# Shaping an antibody interface on Lig v 1

The surface this antibody covers on Lig v 1, the major pollen allergen of privet (Ligustrum vulgare), consists mostly of loops, bordered by short stretches of strand and helix. It mixes aromatic rings, prolines and a methionine with charged side chains.

Target sequence: EDVPQPPVSQFYIQGQVYCDTCRARFITELSEFIPGAGVRLQCKDGENGKVTFTEVGYTKAEGLYNMLIERDHKNEFCEITLISSSRKDCDEIPTEGWVKPSLKFVLNTVNGTTRTINPLGFLKKEVLPKCPQVFNKLGMYPPNM

Starting antibody Fv: VH: QVQLQESGPGLVKPSETLSLTCTVSGFSIRDGDWHWVRQAPGKGLEWLGVIILGGYVKYNTPFTSRLTISVDTSKNQFSLKLSSVTAADTAVYYCARFSDSDSYHWGQGTLVTVSS VL: EIVLTQSPDFQSVTPKEKVTITCRASQSVDNYLHWYQQKPDQSPKLLIKHAYFRESGIPSRFSGSGSGTDFTLTINSLEAEDAATYYCQQEGPISTTFGQGTKLEIK

Modelled complex:
Amino acid sequence: EDVPQPPVSQFYIQGQVYCDTCRARFITELSEFIPGAGVRLQCKDGENGKVTFTEVGYTKAEGLYNMLIERDHKNEFCEITLISSSRKDCDEIPTEGWVKPSLKFVLNTVNGTTRTINPLGFLKKEVLPKCPQVFNKLGMYPPNM
Amino acid sequence: QVQLQESGPGLVKPSETLSLTCTVSGFSIRDGDWHWVRQAPGKGLEWLGVIILGGYVKYNTPFTSRLTISVDTSKNQFSLKLSSVTAADTAVYYCARFSDSDSYHWGQGTLVTVSS
Amino acid sequence: EIVLTQSPDFQSVTPKEKVTITCRASQSVDNYLHWYQQKPDQSPKLLIKHAYFRESGIPSRFSGSGSGTDFTLTINSLEAEDAATYYCQQEGPISTTFGQGTKLEIK
Repeated sequence: EDVPQPPVSQFYIQGQVYCDTCRARFITELSEFIPGAGVRLQCKDGENGKVTFTEVGYTKAEGLYNMLIERDHKNEFCEITLISSSRKDCDEIPTEGWVKPSLKFVLNTVNGTTRTINPLGFLKKEVLPKCPQVFNKLGMYPPNM
Repeated sequence: QVQLQESGPGLVKPSETLSLTCTVSGFSIRDGDWHWVRQAPGKGLEWLGVIILGGYVKYNTPFTSRLTISVDTSKNQFSLKLSSVTAADTAVYYCARFSDSDSYHWGQGTLVTVSS
Repeated sequence: EIVLTQSPDFQSVTPKEKVTITCRASQSVDNYLHWYQQKPDQSPKLLIKHAYFRESGIPSRFSGSGSGTDFTLTINSLEAEDAATYYCQQEGPISTTFGQGTKLEIK
């Protein structure tokens, strides 16, 4: 029988999913985190482009997902994609703007134990009434068309 | 195929207003974020501002008092107006779309010279 | 505001050599850092998006690396047509900034 291997360091990929209550396509102070939202992580080998693994995660409290990656990975090209929302009023996947339906990154597990990914957001059907005030606080000017 | 084209006067007198229009084809202007960037001769790229979904605008801080960016959805165009220009505003002006959907698009640029 | 500082400002290089250009951000930008090539009288041309991802049609000798605050553009075997000015760009949700540029010339 084999000599026991030392425990492999566990690696986590984490991030948050929110409801974009102002349809800004970026997180604001009025955004609301969504528990029970689904995301998919898919990674590909940087040399041959073949999928190395796929994982699905679901958010918990504070809209946080936390996906365990057990194997060592080096220079894999990865994408995290929105797949489902637990909120019927906020389940539209954005197609343009800063926050996309997916985020791309390079995975390298040799130098870390956790990777935090930028938040992803579904669009709320109807914007909140206070949204113009939020944009004003960000130094943005309202439409003048 | 998304295309952006700047248009407007190439010569503007000091203290007057520089006015440019970017015509967008192949894409609905309502669905994107639209930028203006300029480049003085021999200098680097300088971001001026963006108009985003819903018509909200963010200006680069040095330009907040002089710059207006607007959109005309019926013409699929967005515009730049820069008031009280000086020789320092002489530059090539670019309109651009910076989208994460693999579609970064720049206009060809138009030179605007500020001179008496 | 996020400031991007490129190094070097200028480099005279021999064809077929490896060229490295760096971009340092004043605070973390994750992988929202892009590289452009600009030739005289032309619009900037996107080379690398999100630090690593080469755009369609860009030769494989161009590659990007880095994360957080320190980023590198590498031209593995320089060709004559690579003489140009290179810019890094940081993209945020409602603003963007550019590095000051790095001019490459052929000896």

All structures and binding effects here are computed, not measured. Numbering runs sequentially along each chain. Antibody residues are labelled heavy or light, and all others belong to the target. Each trial edits the working design, the best so far, and is compared with it.

## Trial 1: heavy p.Val57Ala

With heavy p.Val57Ala, the antibody is predicted to grip the target about the same. This CDR-H2 residue makes a backbone-to-backbone hydrogen bond with target Tyr141. Alanine preserves that bond, which may explain why the smaller side chain is tolerated. The edit is not kept.

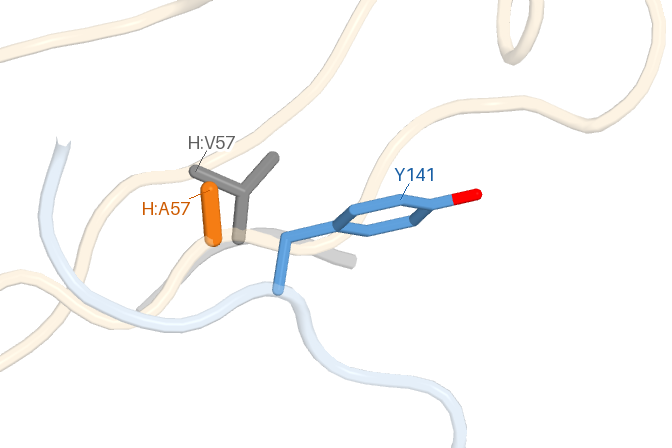
Heavy p.Val57Ala beside target Tyr141, with the old side chain gray, the new one orange and the target blue. Dashes in these pictures mark polar contacts in a single prediction; a bond that most other predictions lack is treated as absent in the text.

## Trial 2: light p.Tyr52Leu + light p.Glu91Tyr

Light p.Tyr52Leu + light p.Glu91Tyr has essentially no effect on modelled binding. In CDR-L2, leucine loses the contact tyrosine makes with target Val106. In CDR-L3, the new tyrosine rests against target Trp98, as glutamate does. The edits could be individually neutral or could cancel, and neither is kept.

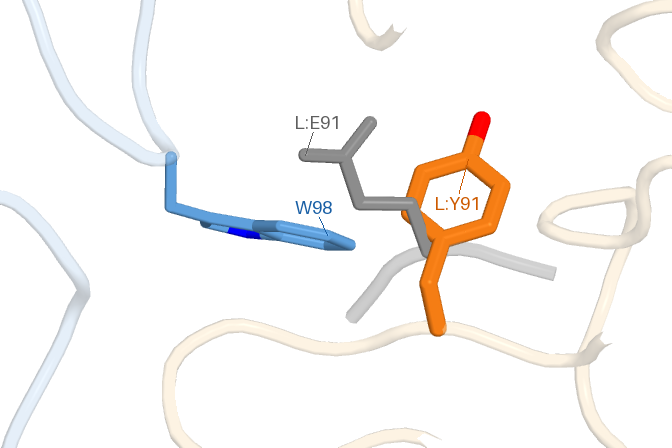
Light p.Glu91Tyr beside target Trp98.

## Trial 3: heavy p.Asp33Gln + heavy p.Tyr56Leu + light p.Tyr52Phe

Per the model, heavy p.Asp33Gln + heavy p.Tyr56Leu + light p.Tyr52Phe probably impairs recognition of the target. Heavy Tyr56 in CDR-H2 spans target Phe135, Met140, Tyr141, Pro142 and Pro143, whereas leucine misses the prolines. Heavy position 33 in CDR-H1 only grazes the target either way, and light Phe52 extends beyond Val106 to Phe77, Lys104 and Phe105. Aromatic rings stack well with proline, so losing the heavy Tyr56 ring is a plausible cost, though it is not isolated here. The set is dropped.

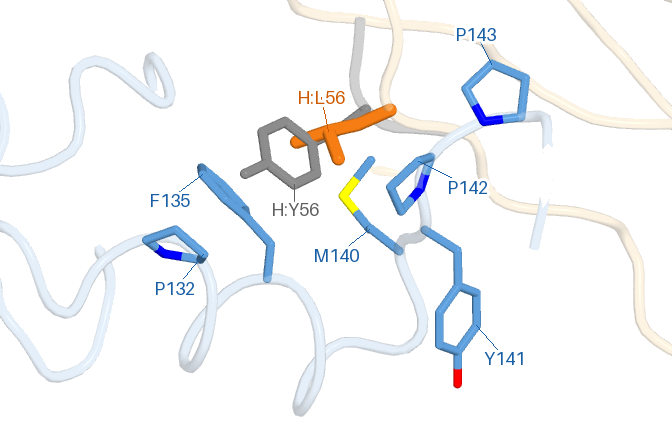
Heavy p.Tyr56Leu with target Phe135 and Met140 through Pro143.

## Trial 4: heavy p.Lys58Tyr + heavy p.Arg97Tyr

With heavy p.Lys58Tyr + heavy p.Arg97Tyr, the predicted grip is worse. At heavy position 58, tyrosine lies against target Gly139 and Met140 but lacks lysine's hydrogen bond to the Leu138 backbone. At heavy position 97 in CDR-H3, a salt bridge to target Glu96 gives way to a hydrogen bond and packing. Losing either positive side chain could be responsible, and both originals stay.

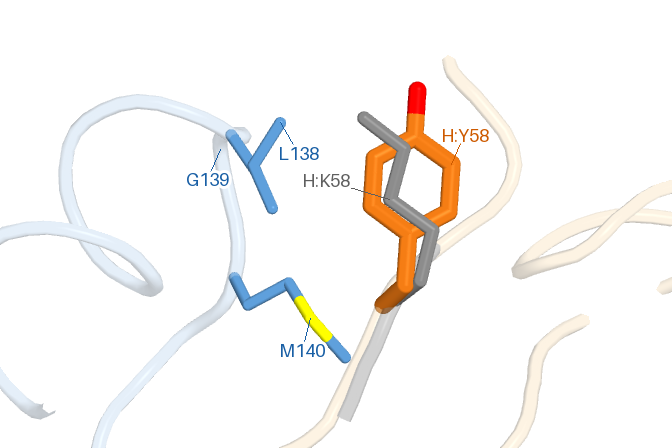
Heavy p.Lys58Tyr beside target Leu138, Gly139 and Met140.

## Trial 5: heavy p.Tyr56Phe

Heavy p.Tyr56Phe is unfavorable for computed binding. The ring still meets target Phe135, Met140, Pro142 and Pro143, but no longer Tyr141. Since only a hydroxyl is removed, that group may help seat the ring or suit a partly exposed site, although no hydrogen bond from it to the target is evident. Tyrosine stays.

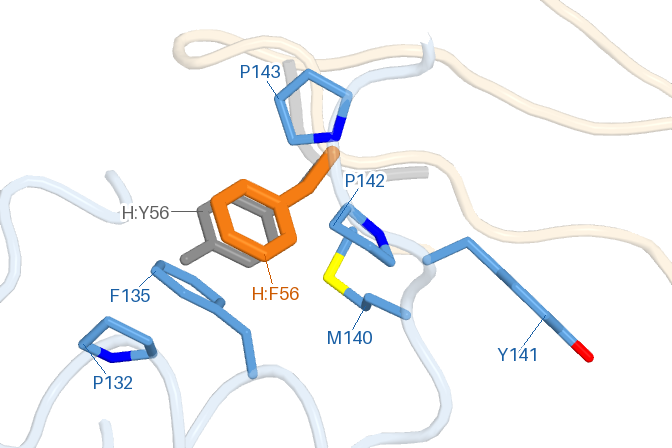
Heavy p.Tyr56Phe with target Phe135 and Met140 through Pro143.

## Trial 6: light p.Pro93His

Per the model, light p.Pro93His probably impairs recognition. Proline in CDR-L3 nestles against target Phe26 and Trp98, while histidine retains only Phe26. A compact, nonpolar ring seems to suit this aromatic patch, and proline may also hold the loop in shape. The edit is discarded.

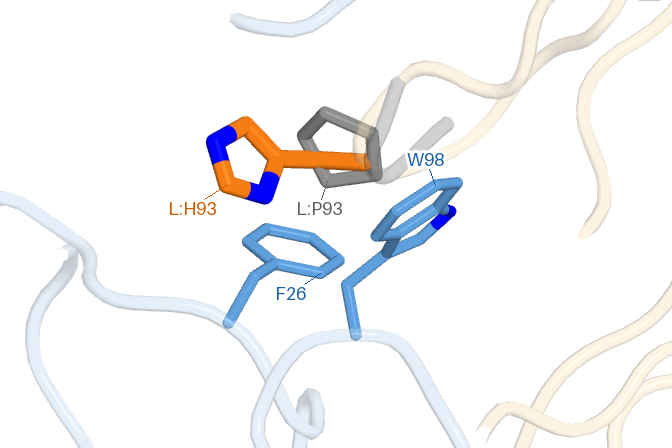
Light p.Pro93His beside target Phe26 and Trp98.

## Trial 7: heavy p.Arg97Asn

With heavy p.Arg97Asn, the antibody is expected to grip slightly worse. Short, neutral asparagine gives up the salt bridge to target Glu96 and finds no lasting partner. Nearby, heavy Ser99 gains a backbone hydrogen bond with target Gly97, perhaps softening the loss, while heavy Asp100 comes close to the similarly charged Glu96. Arginine stays.

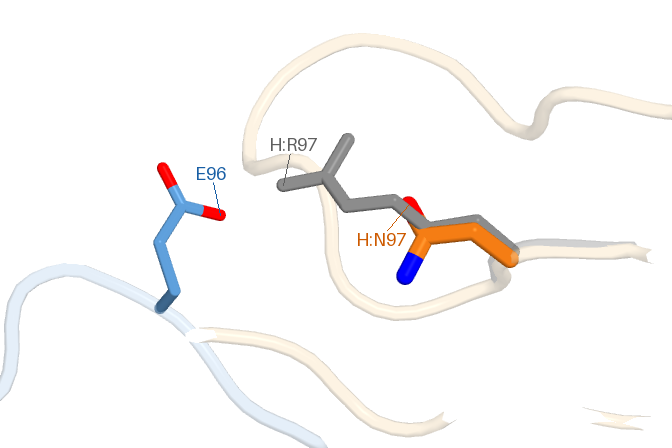
Heavy p.Arg97Asn beside target Glu96.

## Trial 8: heavy p.Leu53Glu + light p.Gly92Val + light p.Pro93Tyr

Heavy p.Leu53Glu + light p.Gly92Val + light p.Pro93Tyr is strongly unfavorable for predicted binding. Beforehand, heavy Leu53 in CDR-H2 leans on target Arg25, light Gly92 skims Trp98, and light Pro93 meets Phe26 and Trp98. The edited antibody cannot be placed reliably on the target, so there are no new contacts to explain the result. Replacing adjacent glycine and proline residues might distort CDR-L3, but that is conjecture. Nothing is kept.

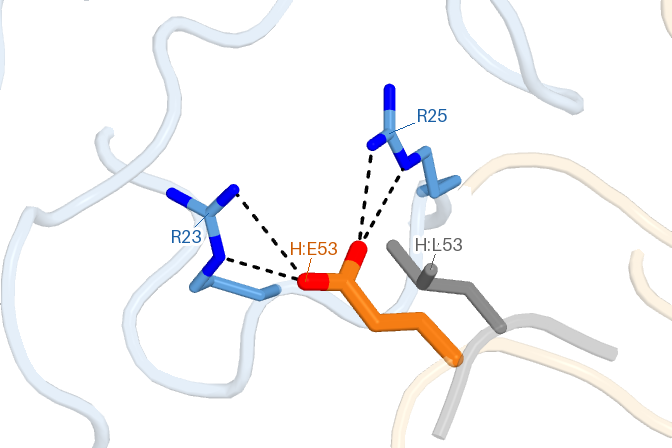
Heavy p.Leu53Glu with target Arg23 and Arg25.

## Trial 9: heavy p.Leu53Ile + heavy p.Phe98Leu + heavy p.Asp100Tyr

Per the model, heavy p.Leu53Ile + heavy p.Phe98Leu + heavy p.Asp100Tyr probably enhances recognition. Direct contacts explain little: heavy Ile53 still meets target Arg25, heavy position 98 still lacks a stable partner, and heavy Tyr100 lies against Lys100 as aspartate does. Elsewhere, salt bridges appear from heavy Asp102 to target Lys104 and from light Asp30 to Arg115, although light Lys49 nears the positive Lys104. The CDR-H3 edits may reseat their loop, but no single edit can take the credit. All three enter the working design.

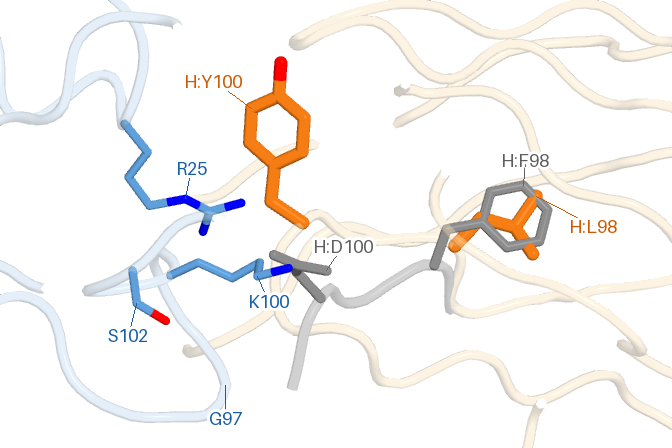
Heavy p.Asp100Tyr + heavy p.Phe98Leu with target Arg25, Gly97, Lys100 and Ser102.

## Trial 10: heavy p.Asp31Arg + heavy p.Tyr56Phe + light p.Asp30Glu

With heavy p.Asp31Arg + heavy p.Tyr56Phe + light p.Asp30Glu, the modelled grip is worse. Heavy position 31 in CDR-H1, previously unengaged, now brushes target Thr95 and Glu96. Light Glu30 in CDR-L1 keeps a hydrogen bond to Asn118 but loses the Arg115 salt bridge. Heavy Phe56 is suspect because it is unfavorable alone, yet here it retains Tyr141, so losing that contact cannot be a general explanation. The set is dropped.

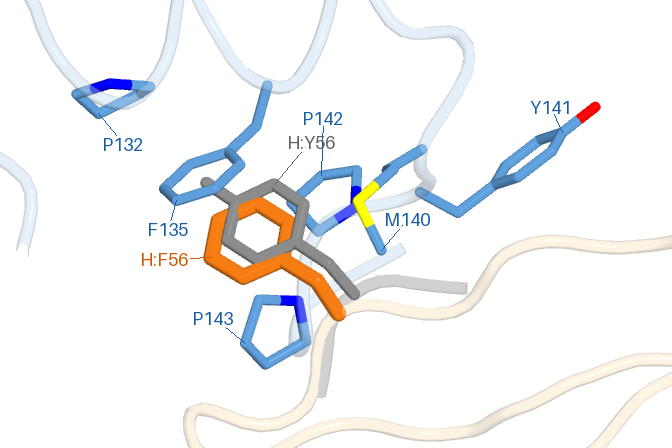
Heavy p.Tyr56Phe with target Pro132, Phe135 and Met140 through Pro143.

## Trial 11: heavy p.Ile52Leu

Heavy p.Ile52Leu has no appreciable effect on predicted binding. Moving the branch of this CDR-H2 side chain reduces its packing against target Met140 to a glancing touch. New contacts elsewhere, including heavy Tyr100 with target Leu103, may compensate. Isoleucine stays.

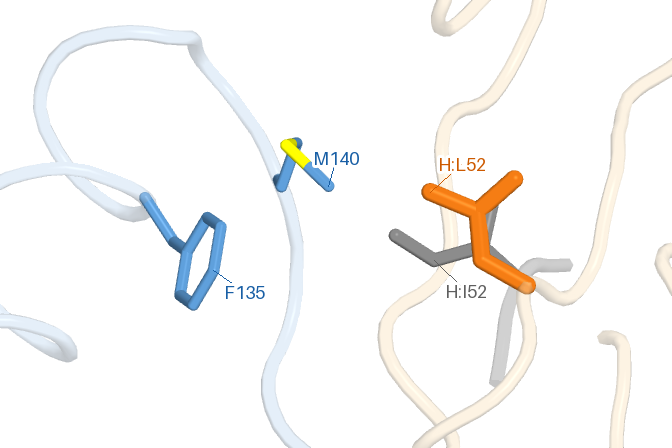
Heavy p.Ile52Leu beside target Phe135 and Met140.

## Trial 12: light p.Glu91Leu

Per the model, light p.Glu91Leu probably enhances recognition slightly. In the working design, glutamate no longer has a persistent target contact, whereas leucine settles against Trp98. A nonpolar side chain plausibly suits the indole ring better than a carboxylate does. The salt bridges to target Lys104 and Arg115 disappear, which may limit the gain. The edit is carried forward.

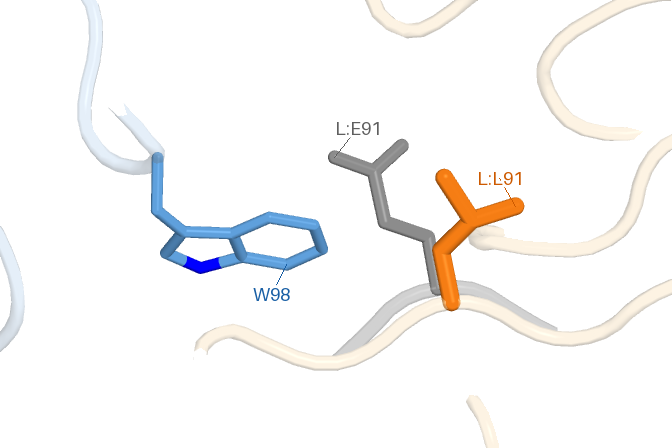
Light p.Glu91Leu beside target Trp98.

## Trial 13: heavy p.Tyr56Trp + heavy p.Ser101Asp

With heavy p.Tyr56Trp + heavy p.Ser101Asp, the computed grip is about the same. Tryptophan covers tyrosine's whole patch and adds target Pro132, while heavy position 101 in CDR-H3 remains unengaged. Like tyrosine, tryptophan combines an aromatic surface with a polar group, which may be what this site prefers. Neither edit is kept.

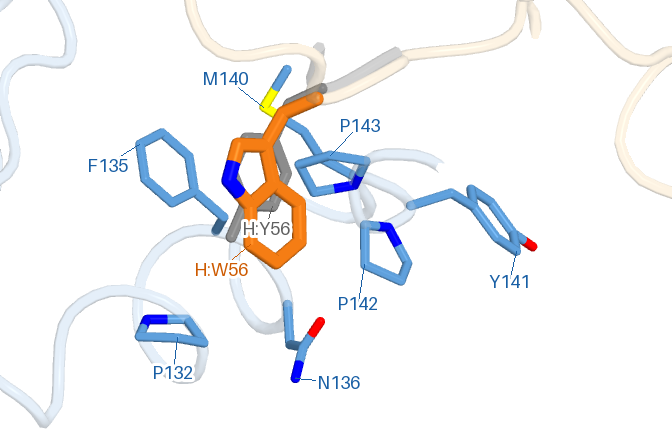
Heavy p.Tyr56Trp with target Pro132, Phe135, Asn136 and Met140 through Pro143.

## Trial 14: heavy p.Arg97Lys + heavy p.Asp102Gln

Heavy p.Arg97Lys + heavy p.Asp102Gln is favorable for predicted binding. Lysine preserves the salt bridge to target Glu96. Heavy Asp102, by now paired with target Lys100, becomes a glutamine that instead lies against Trp98 and hydrogen-bonds to its backbone. Heavy Leu98 also gains contact with Gly97. CDR-H3 appears to fit this target loop more closely, though the contributions of the two edits cannot be separated. Both join the working design.

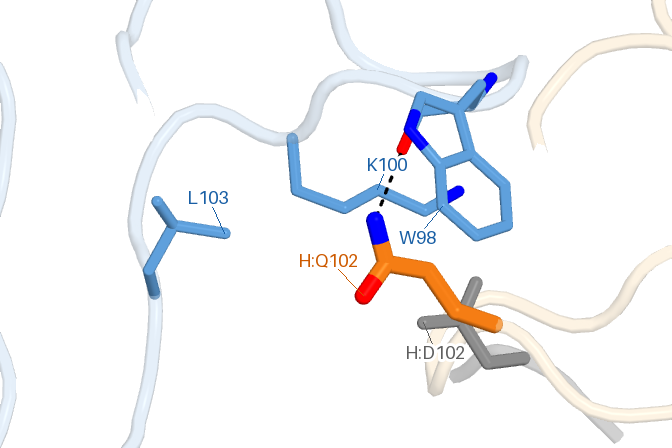
Heavy p.Asp102Gln with target Trp98, Lys100 and Leu103.

## Trial 15: heavy p.Val57Leu + light p.Tyr52Phe + light p.Gly92Met

Per the model, heavy p.Val57Leu + light p.Tyr52Phe + light p.Gly92Met probably impairs recognition. Heavy Leu57 keeps the backbone bond to target Tyr141 and adds packing there, light Phe52 still meets Val106, and light Met92, like glycine, only skims Trp98. These contacts do not explain the decline. The cost may be indirect, since heavy Tyr56, Leu98 and Tyr100 lose target Pro143, Gly97 and Lys100, respectively. The set is discarded.

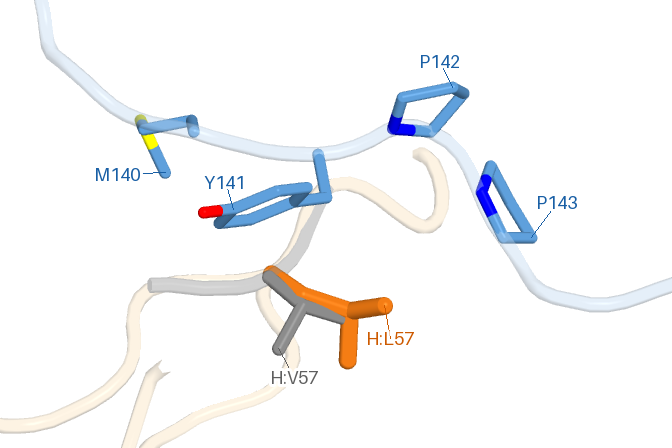
Heavy p.Val57Leu beside target Met140 through Pro143.

## Trial 16: heavy p.Tyr56Ile + heavy p.Tyr100Asp

With heavy p.Tyr56Ile + heavy p.Tyr100Asp, the antibody is predicted to grip worse. Isoleucine holds target Phe135 and Met140 but gives up Tyr141 through Pro143. Aspartate keeps Lys100 but loses Pro101, and the salt bridge from heavy Lys97 to Glu96 also goes. Each edit removes a ring lying against proline, so either could contribute. Both tyrosines stay.

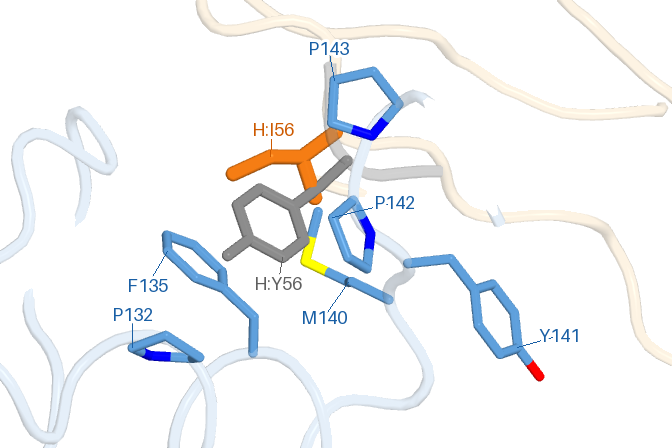
Heavy p.Tyr56Ile with target Phe135 and Met140 through Pro143.

## Trial 17: heavy p.Asp33Asn + heavy p.Val57Ala

Heavy p.Asp33Asn + heavy p.Val57Ala has essentially no effect on computed binding. Asparagine rests on target Gly97, which aspartate only brushes. Alanine again preserves the backbone bond to Tyr141, supporting the idea that this position works through its main chain. Neither edit is kept.

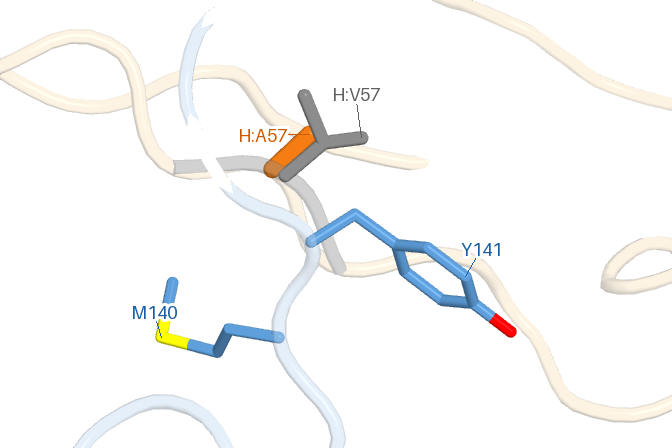
Heavy p.Val57Ala beside target Met140 and Tyr141.

## The final design

The best design overall comes from trial 14 and carries heavy p.Leu53Ile + heavy p.Arg97Lys + heavy p.Phe98Leu + heavy p.Asp100Tyr + heavy p.Asp102Gln + light p.Glu91Leu. Its predicted binding is far better than that of the starting antibody, and its interface is modelled with confidence.

Final sequence: VH: QVQLQESGPGLVKPSETLSLTCTVSGFSIRDGDWHWVRQAPGKGLEWLGVIIIGGYVKYNTPFTSRLTISVDTSKNQFSLKLSSVTAADTAVYYCAKLSYSQSYHWGQGTLVTVSS VL: EIVLTQSPDFQSVTPKEKVTITCRASQSVDNYLHWYQQKPDQSPKLLIKHAYFRESGIPSRFSGSGSGTDFTLTINSLEAEDAATYYCQQLGPISTTFGQGTKLEIK

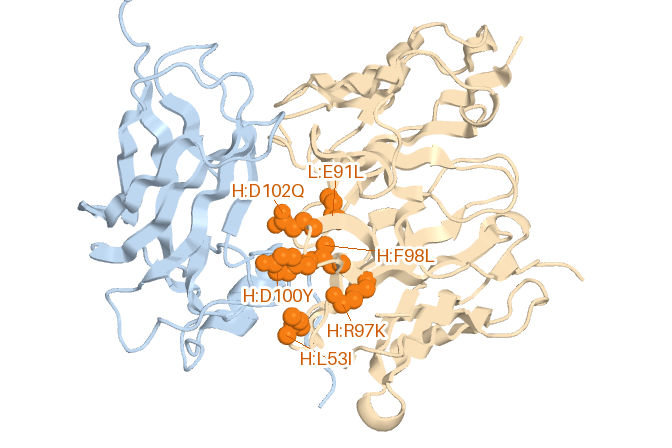
The whole final complex, with the target pale blue, the antibody pale orange and the side chains that differ from the start as orange spheres.

## What Lig v 1 wants from a binder

At target Phe135 and Met140 through Pro143, the predictions favor a broad aromatic side chain with a polar group at heavy position 56. Tyrosine serves, and tryptophan appears tolerated. Beside it, heavy position 57 bonds through its backbone and accepts valine or alanine, while heavy Lys58 reaches the Leu138 backbone.

Along target Glu96 through Pro101, they favor a positive residue at heavy position 97. The best design also places heavy Leu98 and Gln102 against Trp98 and heavy Tyr100 against Lys100 and Pro101, with heavy Ile53 meeting Arg25 and Glu96, although these choices are supported only in combination. From the light chain, target Trp98 and Phe26 appear to prefer nonpolar company: light Leu91 on the former and light Pro93 on both.

The predictions argue against phenylalanine at heavy position 56, removing the charge at heavy position 97 and replacing light Pro93. Less certainly, because the evidence comes from combined edits, they also disfavor aliphatic residues at heavy position 56 and larger residues in place of light Gly92.